# Side-chain requirements of a minibinder for a bacterial isomerase

The target is 5-carboxymethyl-2-hydroxymuconate Delta-isomerase from Pseudomonas aeruginosa. The site lies mainly on two helical stretches, one rich in alanine and the other bearing several glutamates, and a 75-residue minibinder faces it with its first two helices.

Target sequence: MPHLVIEATANLRLETSPGELLEQANAALFASGQFGEADIKSRFVTLEAYRQGTAAVERAYLHACLSILDGRDAATRQALGESLCEVLAGAVAGGGEEGVQVSGGEEGVQV

Starting binder sequence: SREAVKRAFRLFVQMQNAPAKYRNFAAERLVKRLLRSDDPEFRALGREMKARLERGPLSDAEYDEYRRRMERLLQ

Structure prediction before any mutation:
């Protein structure tokens, strides 16, 4: 049973609503051919307490965890992570343009 | 970077048979990565695709042609 949890710091600026992001993420997971449509479950959690690093600079990040049960090979797991990473990157307002450091696009997505 | 383009291209290929909404999302992601690339051939394709997408969604044939063009550039 695939479960996706997306956690985002409360200060993270999103270009899409959390609901739309979950819809896009589920669509990408289904398009992978790996899962039945109704088996994909996802949720979005806003983090009220968070910290990245020790520097005196405001940071925001997003982390996603995709949990799957069967013994898919490493290449399949990597492909799922890469597609998911691209979906998440599309939702986050343009990188360091406003001084926001983003973890969760290409660098912070875990699968 | 080239790796970022490859990730966006994987999503583009995956969405080929998805509803138009998700195909359009994947195409826009690919354009964004192409435009930010150091490779001038990627940037040129990104500009072309961006201009095309402003006129409406890609047909099935156009989607397939851009996929083939991307495959050649990534070879």
């Amino acid at each position: 049973m695939p479960h996706l949890v997306i956690e985002a710091t409360a200060n993270l600026r999103l270009e899409t609503s959390p609901g739309e992001l979950l819809e896009q993420a589920n669509a990408a997971l289904f398009a992978s051919g790996q899962f039945g449509e109704a088996d994909i479950k996802s949720r979005f959690v806003t983090l009220e307490a968070y910290r990245q690093g020790t520097a005196a600079v405001e940071r925001a990040y997003l982390h996603a965890c995709l949990s799957i049960l069967d013994g898919r090979d490493a290449a399949t797991r990597q492909a799922l992570g890469e597609s998911l990473c691209e979906v998440l990157a599309g939702a986050v307002a343009g990188g360091g343009e406003e001084g926001v450091q983003v973890s969760g696009g290409e660098e912070g997505v875990q699968v | 970077s080239r790796e970022a383009v490859k990730r966006a291209f994987r999503l583009f290929v995956q969405m080929q048979n998805a509803p138009a909404k998700y195909r359009n999302f994947a195409a826009e992601r690919l354009v964004k990565r192409l435009l930010r690339s150091d490779d001038p051939e990627f940037r040129a394709l990104g500009r072309e695709m961006k201009a095309r997408l402003e006129r409406g969604p890609l047909s099935d044939a156009e989607y397939d042609e851009y996929r083939r063009r991307m495959e050649r550039l990534l070879q």

All structures and binding changes described here are computational predictions, with no laboratory measurement behind them. Each candidate is compared with its parent, the best design at that point.

## The turn between the first two helices

The first candidate combines Q14A and A18M. Binder Q14 hydrogen-bonds to target S83, while A18, in the loop, makes no lasting contact. After these substitutions, the binder is predicted to hold the target more tightly, and both are carried forward. A14 only grazes target A31, but M18 lies against target A27, F30 and A31. Covering this nonpolar patch plausibly outweighs the lost hydrogen bond, although neither substitution is tested alone.

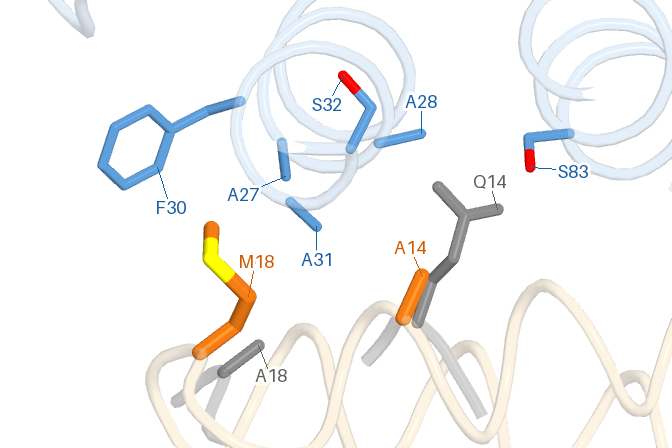
Q14A and A18M near target A27, F30, A31 and S83, with old side chains gray, new ones orange and target residues blue. In every panel, a dashed line is a polar contact in that particular model; some don't hold up in repeat predictions, and the text doesn't count them.

N24R replaces a residue of the binder's second helix that has no stable contact with the target. Set against the parent, its predicted binding is superior, and R24 is retained. The arginine forms no stable contact either, so the contacts leave this gain unexplained.

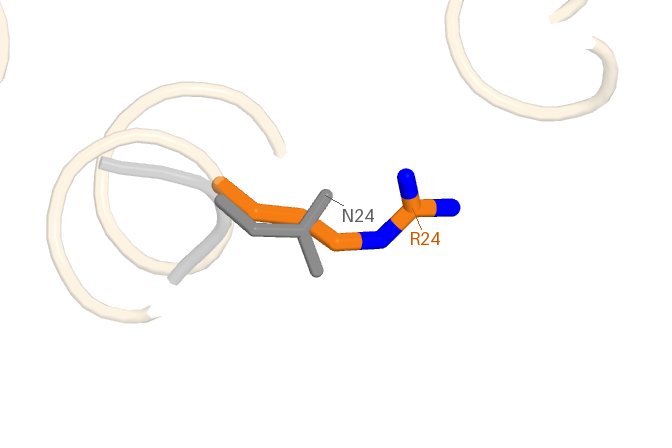
N24R, with no target residue near enough to draw.

## The flanks of the site

Binder K21 forms a salt bridge with target E23, and the next candidate carries K21P. Following this substitution, the target is expected to be bound less well than by the parent. Proline makes no persistent contact, and losing the charge pair is the likely cost.

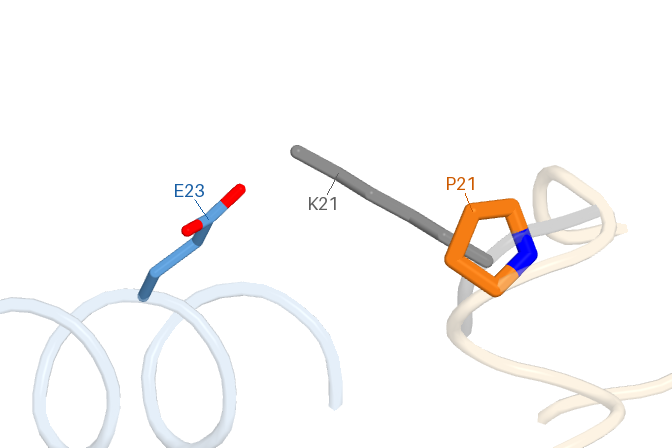
K21P beside target E23.

R7Y alters a residue of the binder's first helix that rests against target E82 and pairs with target E86. For this candidate, computed binding is lower. Tyrosine still meets E82, but the salt bridge disappears, as does another between binder R33 and target E97. A neutral ring probably suits these acidic surroundings less well than arginine.

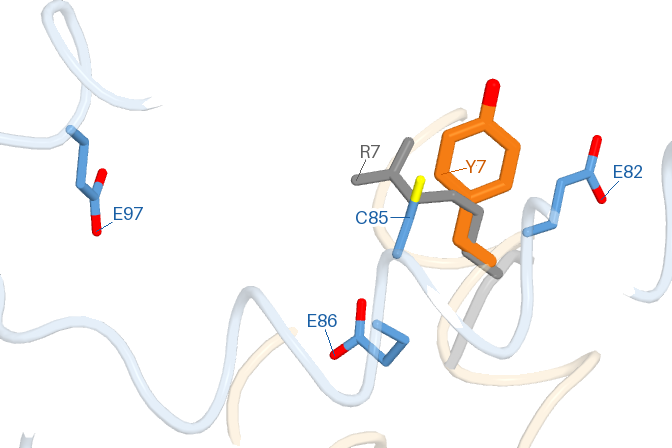
R7Y among target E82, C85, E86 and E97.

R7K and K21F together change the binder residues that pair with target E86 and E23, respectively. As a variant of the parent, this candidate is predicted to be a far weaker binder. It cannot be placed on the target with confidence, so its contacts are unknown. Phenylalanine cannot form a salt bridge and lysine is shorter than arginine, but their separate effects are unresolved.

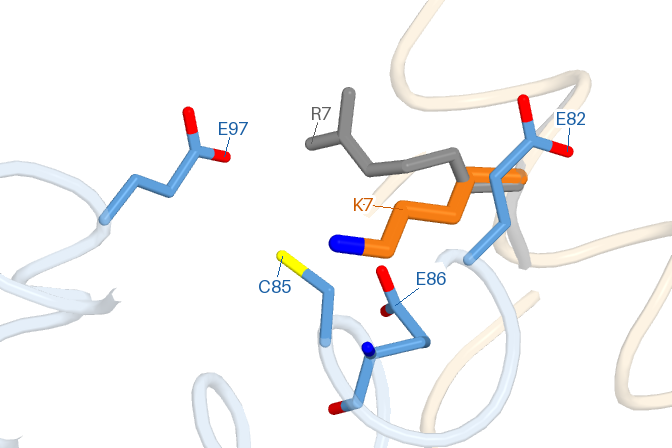
R7K, with the variant superimposed on the parent's pose, near target E82, E86 and E97.

## Opposite the alanine-rich helix

Consider A14L, at a binder position that only brushes target A31. It tends to leave predicted binding unchanged, and the parent keeps A14. Leucine reaches target A28, A31 and S32, which suggests that there is room here but little to gain by filling it.

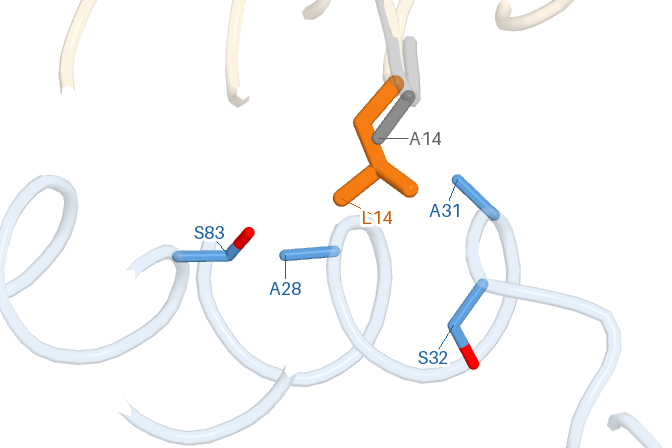
A14L near target A28, A31 and S32.

The next candidate pairs M15L with Y22V. Binder M15 covers target A27 and A28, while Y22 lies against target E23 and A27 and hydrogen-bonds to E23. With both substitutions, the modelled hold on the target is far looser. Each new residue touches only A27, and binder A8 and R29 no longer pack against target E86. The shorter, branched side chains probably leave this surface poorly covered, though the loss cannot be assigned to either one.

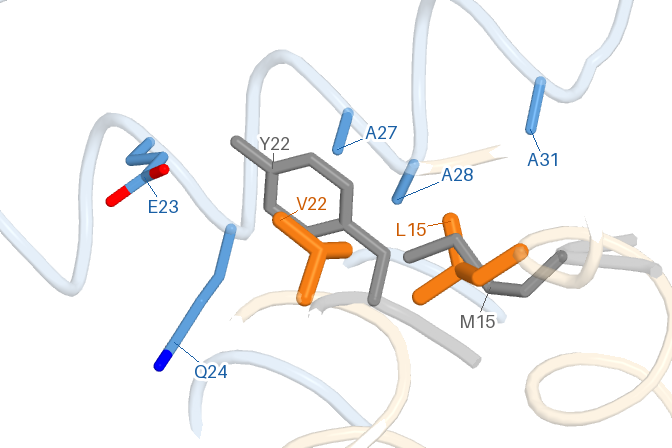
M15L and Y22V opposite target E23, Q24, A27 and A28.

Y22F removes only the hydroxyl from the binder ring that contacts target E23 and A27. Compared with the parent, predicted binding is superior, and F22 is carried forward. The hydrogen bond to E23 is gone, but the ring keeps both packing partners and adds target Q24. The position appears to benefit from aromatic packing, while a hydroxyl, which is costly to withdraw from water, may not repay its burial.

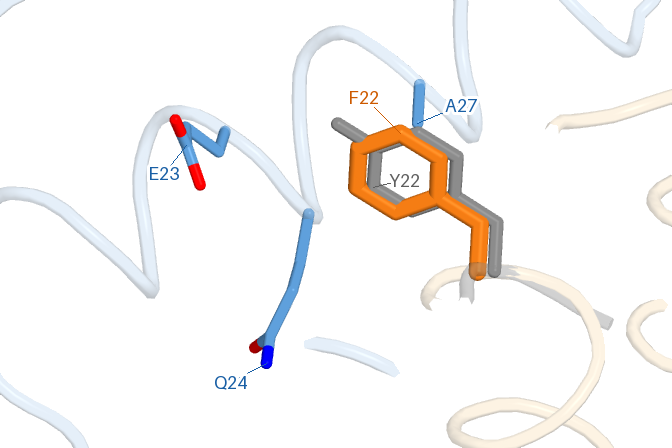
Y22F against target E23, Q24 and A27.

## Along the binder's second helix

E28Q neutralizes a binder residue with no regular partner on the target. The target is then expected to be bound about as well as by the parent, which keeps E28. Glutamine also stays out of contact, so this charge seems to matter little.

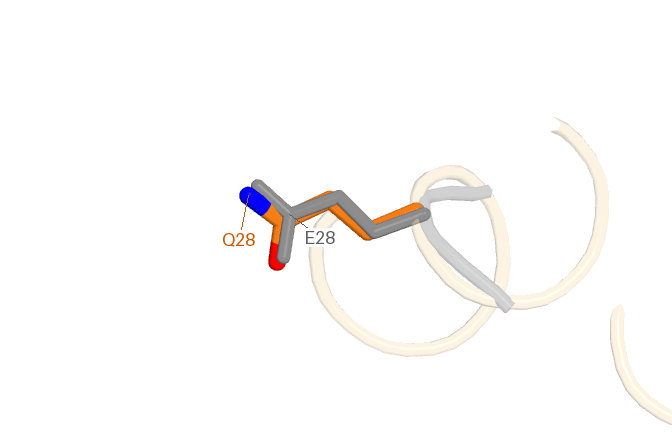
E28Q, with no target residue within drawing distance.

K32Y replaces another binder residue that lacks a lasting contact. Computed binding is steady, and the substitution is not adopted. Tyrosine reaches G95 in a target loop, while a salt bridge that binder R7 makes with target E97 in the current parent is lost. The two changes may offset one another, or both may be minor.

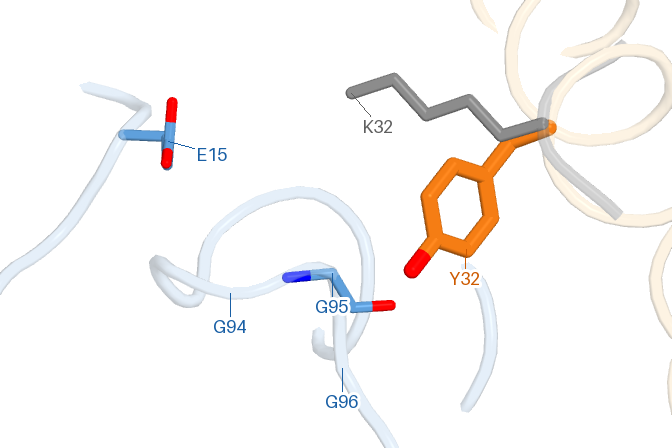
K32Y near target G94, G95 and G96.

K21L returns to the binder lysine that pairs with target E23. This candidate is predicted to be a much weaker binder than the parent. Leucine, like proline, finds no stable contact. Since leucine is well suited to helices, the missing charge pair is the likelier common cause, although the contacts do not explain why this loss is the larger.

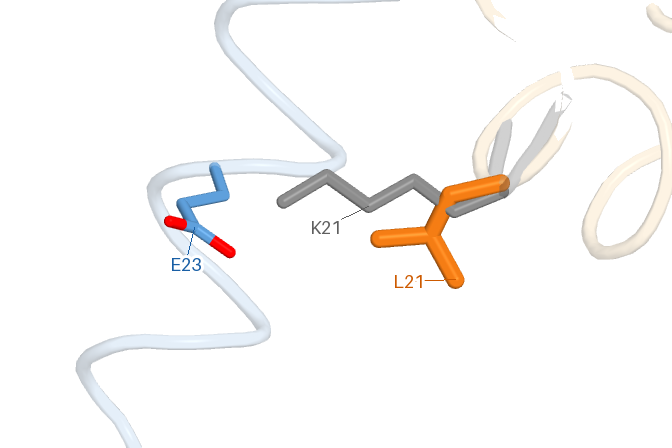
K21L beside target E23.

## The binder's first helix and outer surface

Consider next M15I, which changes the binder residue spanning target A27 and A28. It tends to worsen predicted binding. Isoleucine leaves both alanines and only skims target A31. Binder R29 gains a contact with target A89, but R7 loses its bridge to target E97. Methionine's long, unbranched chain probably fits over the small alanines in a way that a branched one cannot.

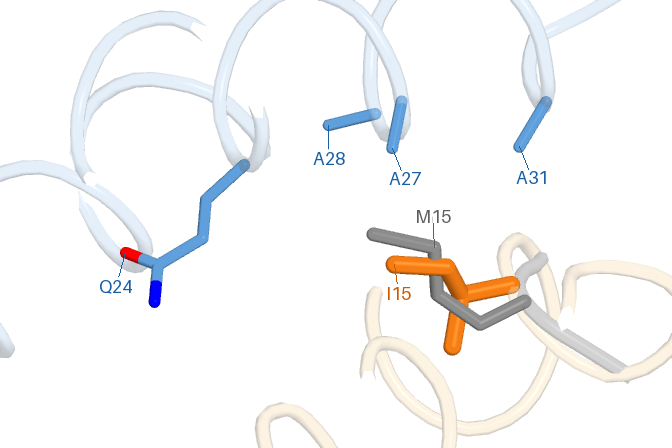
M15I opposite target Q24, A27, A28 and A31.

Q16R changes the neighbouring binder residue, which does not consistently touch the target. Afterwards, the binder is predicted to hold on about as tightly as the parent, and Q16 stays. Arginine finds no partner, so added positive charge is evidently not enough in itself.

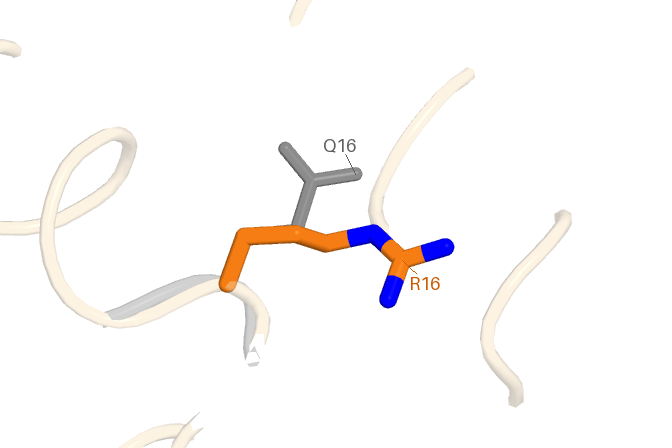
Q16R, with no target residue close enough to show.

D64E lengthens an acidic side chain in the binder's fourth helix that makes no sustained target contact. Its modelled binding is essentially indistinguishable from the parent's, and it is set aside. Glutamate keeps the same charge and likewise stays clear of the target.

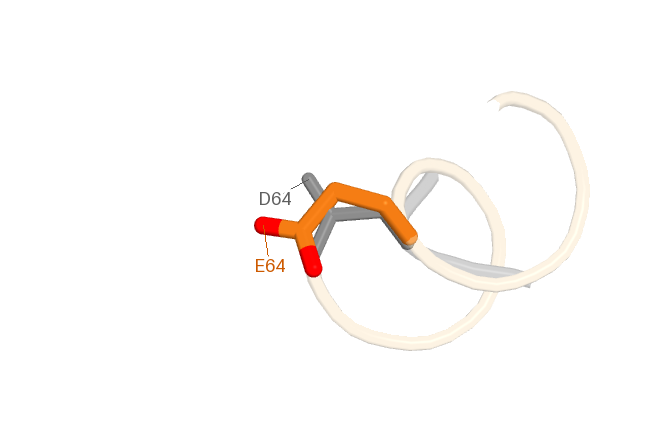
D64E, with no target residue in drawing range.

E3A removes a charge near the binder's amino terminus, again without a stable target contact. The target is expected to be bound about as well as before, so the parent is unchanged. Alanine makes no lasting contact either, consistent with a position outside the interface.

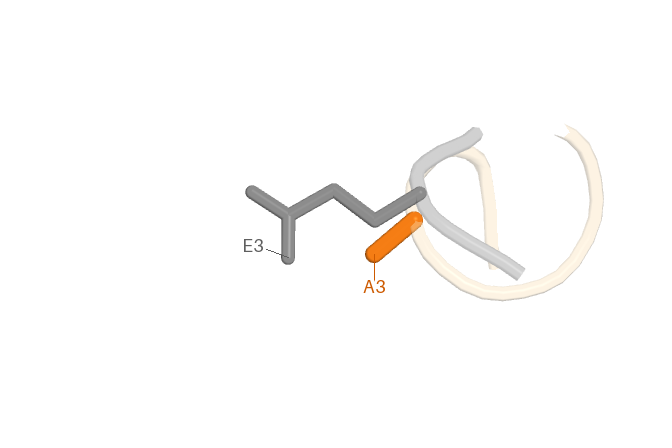
E3A, with no target residue near enough to appear.

## Across the two target helices

Binder F25 spans target Q24 and V87, one from each helical stretch. For F25L, computed binding is lower. Leucine keeps Q24 but loses V87. Binder A8 and L11 come away from target E86, while L11 gains target S83, and R29 gains target A89 and a hydrogen bond to the E86 backbone. These adjustments apparently cannot replace the ring's reach.

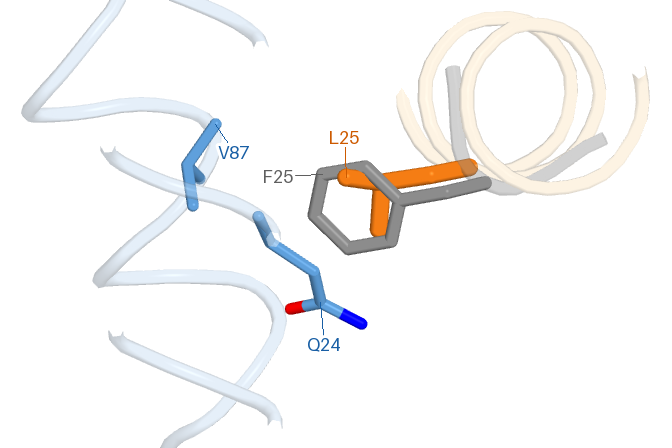
F25L between target Q24 and V87.

F25N puts a small polar residue in place of the same ring between target Q24 and V87. It is predicted to be a far weaker binder than the parent. Asparagine touches only Q24. Binder R29 gives up its salt bridge with target E86 and its contact with G90, instead meeting V87 and hydrogen-bonding to the backbone of E86 and V87. Losing both size and nonpolar character probably explains why this costs more than leucine.

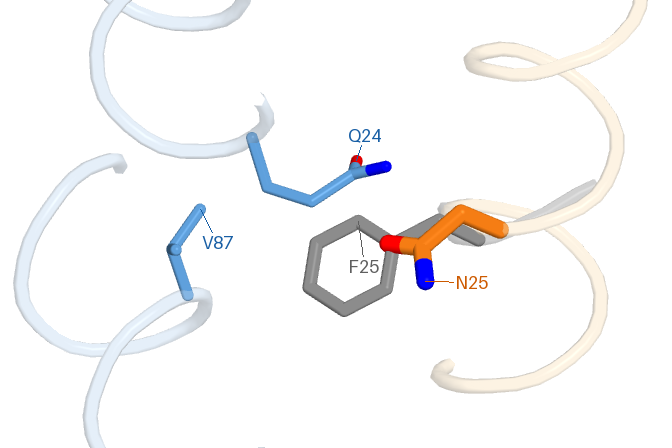
F25N between target Q24 and V87.

Consider A14V together with M18I, where binder A14 grazes target A31 and M18 covers target A27, F30 and A31. The pair greatly worsens predicted binding. V14 rests on A31 and I18 keeps all of methionine's partners. Elsewhere, binder L11 and R29 gain target S83 and A89, but R7 leaves target E82 and K21 loses its bridge to target E23. Side chains branched close to the backbone may shift the binder's seating, though neither substitution is isolated.

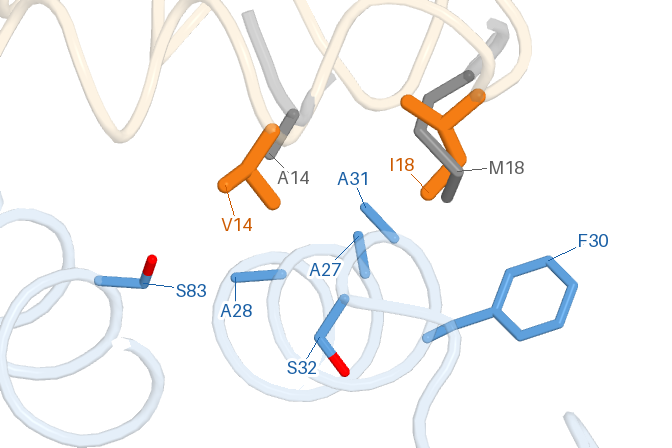
A14V and M18I near target A27, F30, A31 and S32.

F25W enlarges the binder ring that touches target Q24 and V87. With it, the modelled hold on the target is looser than the parent's. Tryptophan keeps both contacts, but binder L11 loses target V87 and R29 no longer packs against target E86. The larger ring probably crowds its neighbours, while leucine and asparagine fall short.

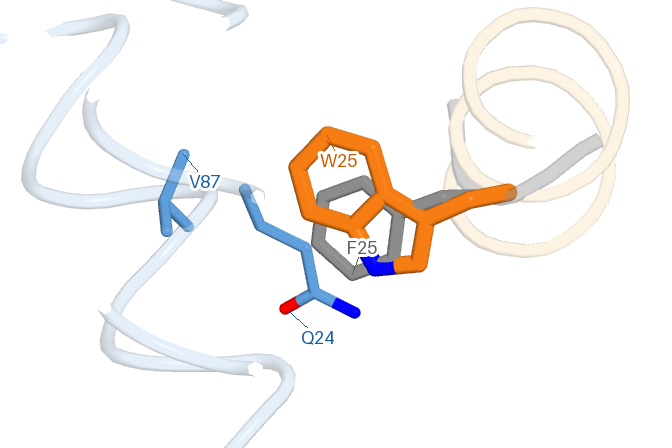
F25W between target Q24 and V87.

## What the target asks of a binder

The best design is the Y22F candidate, which also carries Q14A, A18M and N24R. It is predicted to bind far better than the starting design, with a confidently modelled interface.

Final binder sequence: SREAVKRAFRLFVAMQNMPAKFRRFAAERLVKRLLRSDDPEFRALGREMKARLERGPLSDAEYDEYRRRMERLLQ

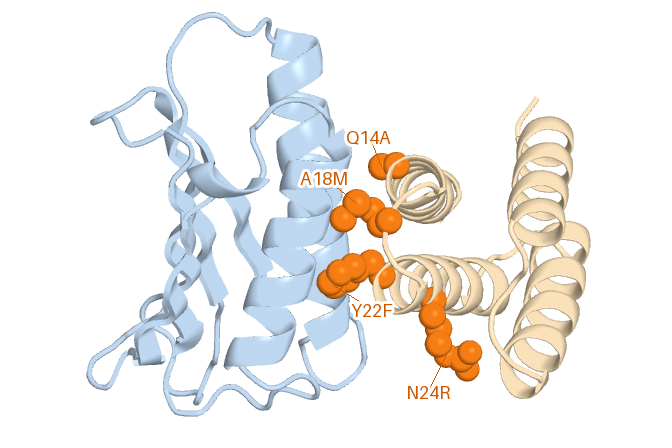
The final complex, with the target pale blue, the binder pale orange and side chains that differ from the start as orange spheres.

The predictions favor a nonpolar centre. Binder M15 and M18 cover the target patch formed by A27, A28, F30 and A31, although the support for M18 comes only from paired substitutions. Phenylalanine is preferred at binder position 22, against target E23, Q24 and A27, and at position 25, between target Q24 and V87. Binder A8 and L11, never varied, extend the packing to target E86 and V87.

Around this centre, the predictions favor positive side chains with specific acidic partners. Binder K21 pairs with target E23, and R7 touches target E82 while pairing with E97. The untested binder arginines complete the rim, R10 with target E82, R29 with E86, and R33 with E86 and E97. Binder R24 is also favored, for no evident reason, while positions 3, 14, 16, 28, 32 and 64 tolerate the single substitutions tried. On these predictions, a design should avoid uncharged residues at binder positions 7 and 21, branched replacements for M15, and side chains smaller or larger than phenylalanine at position 25.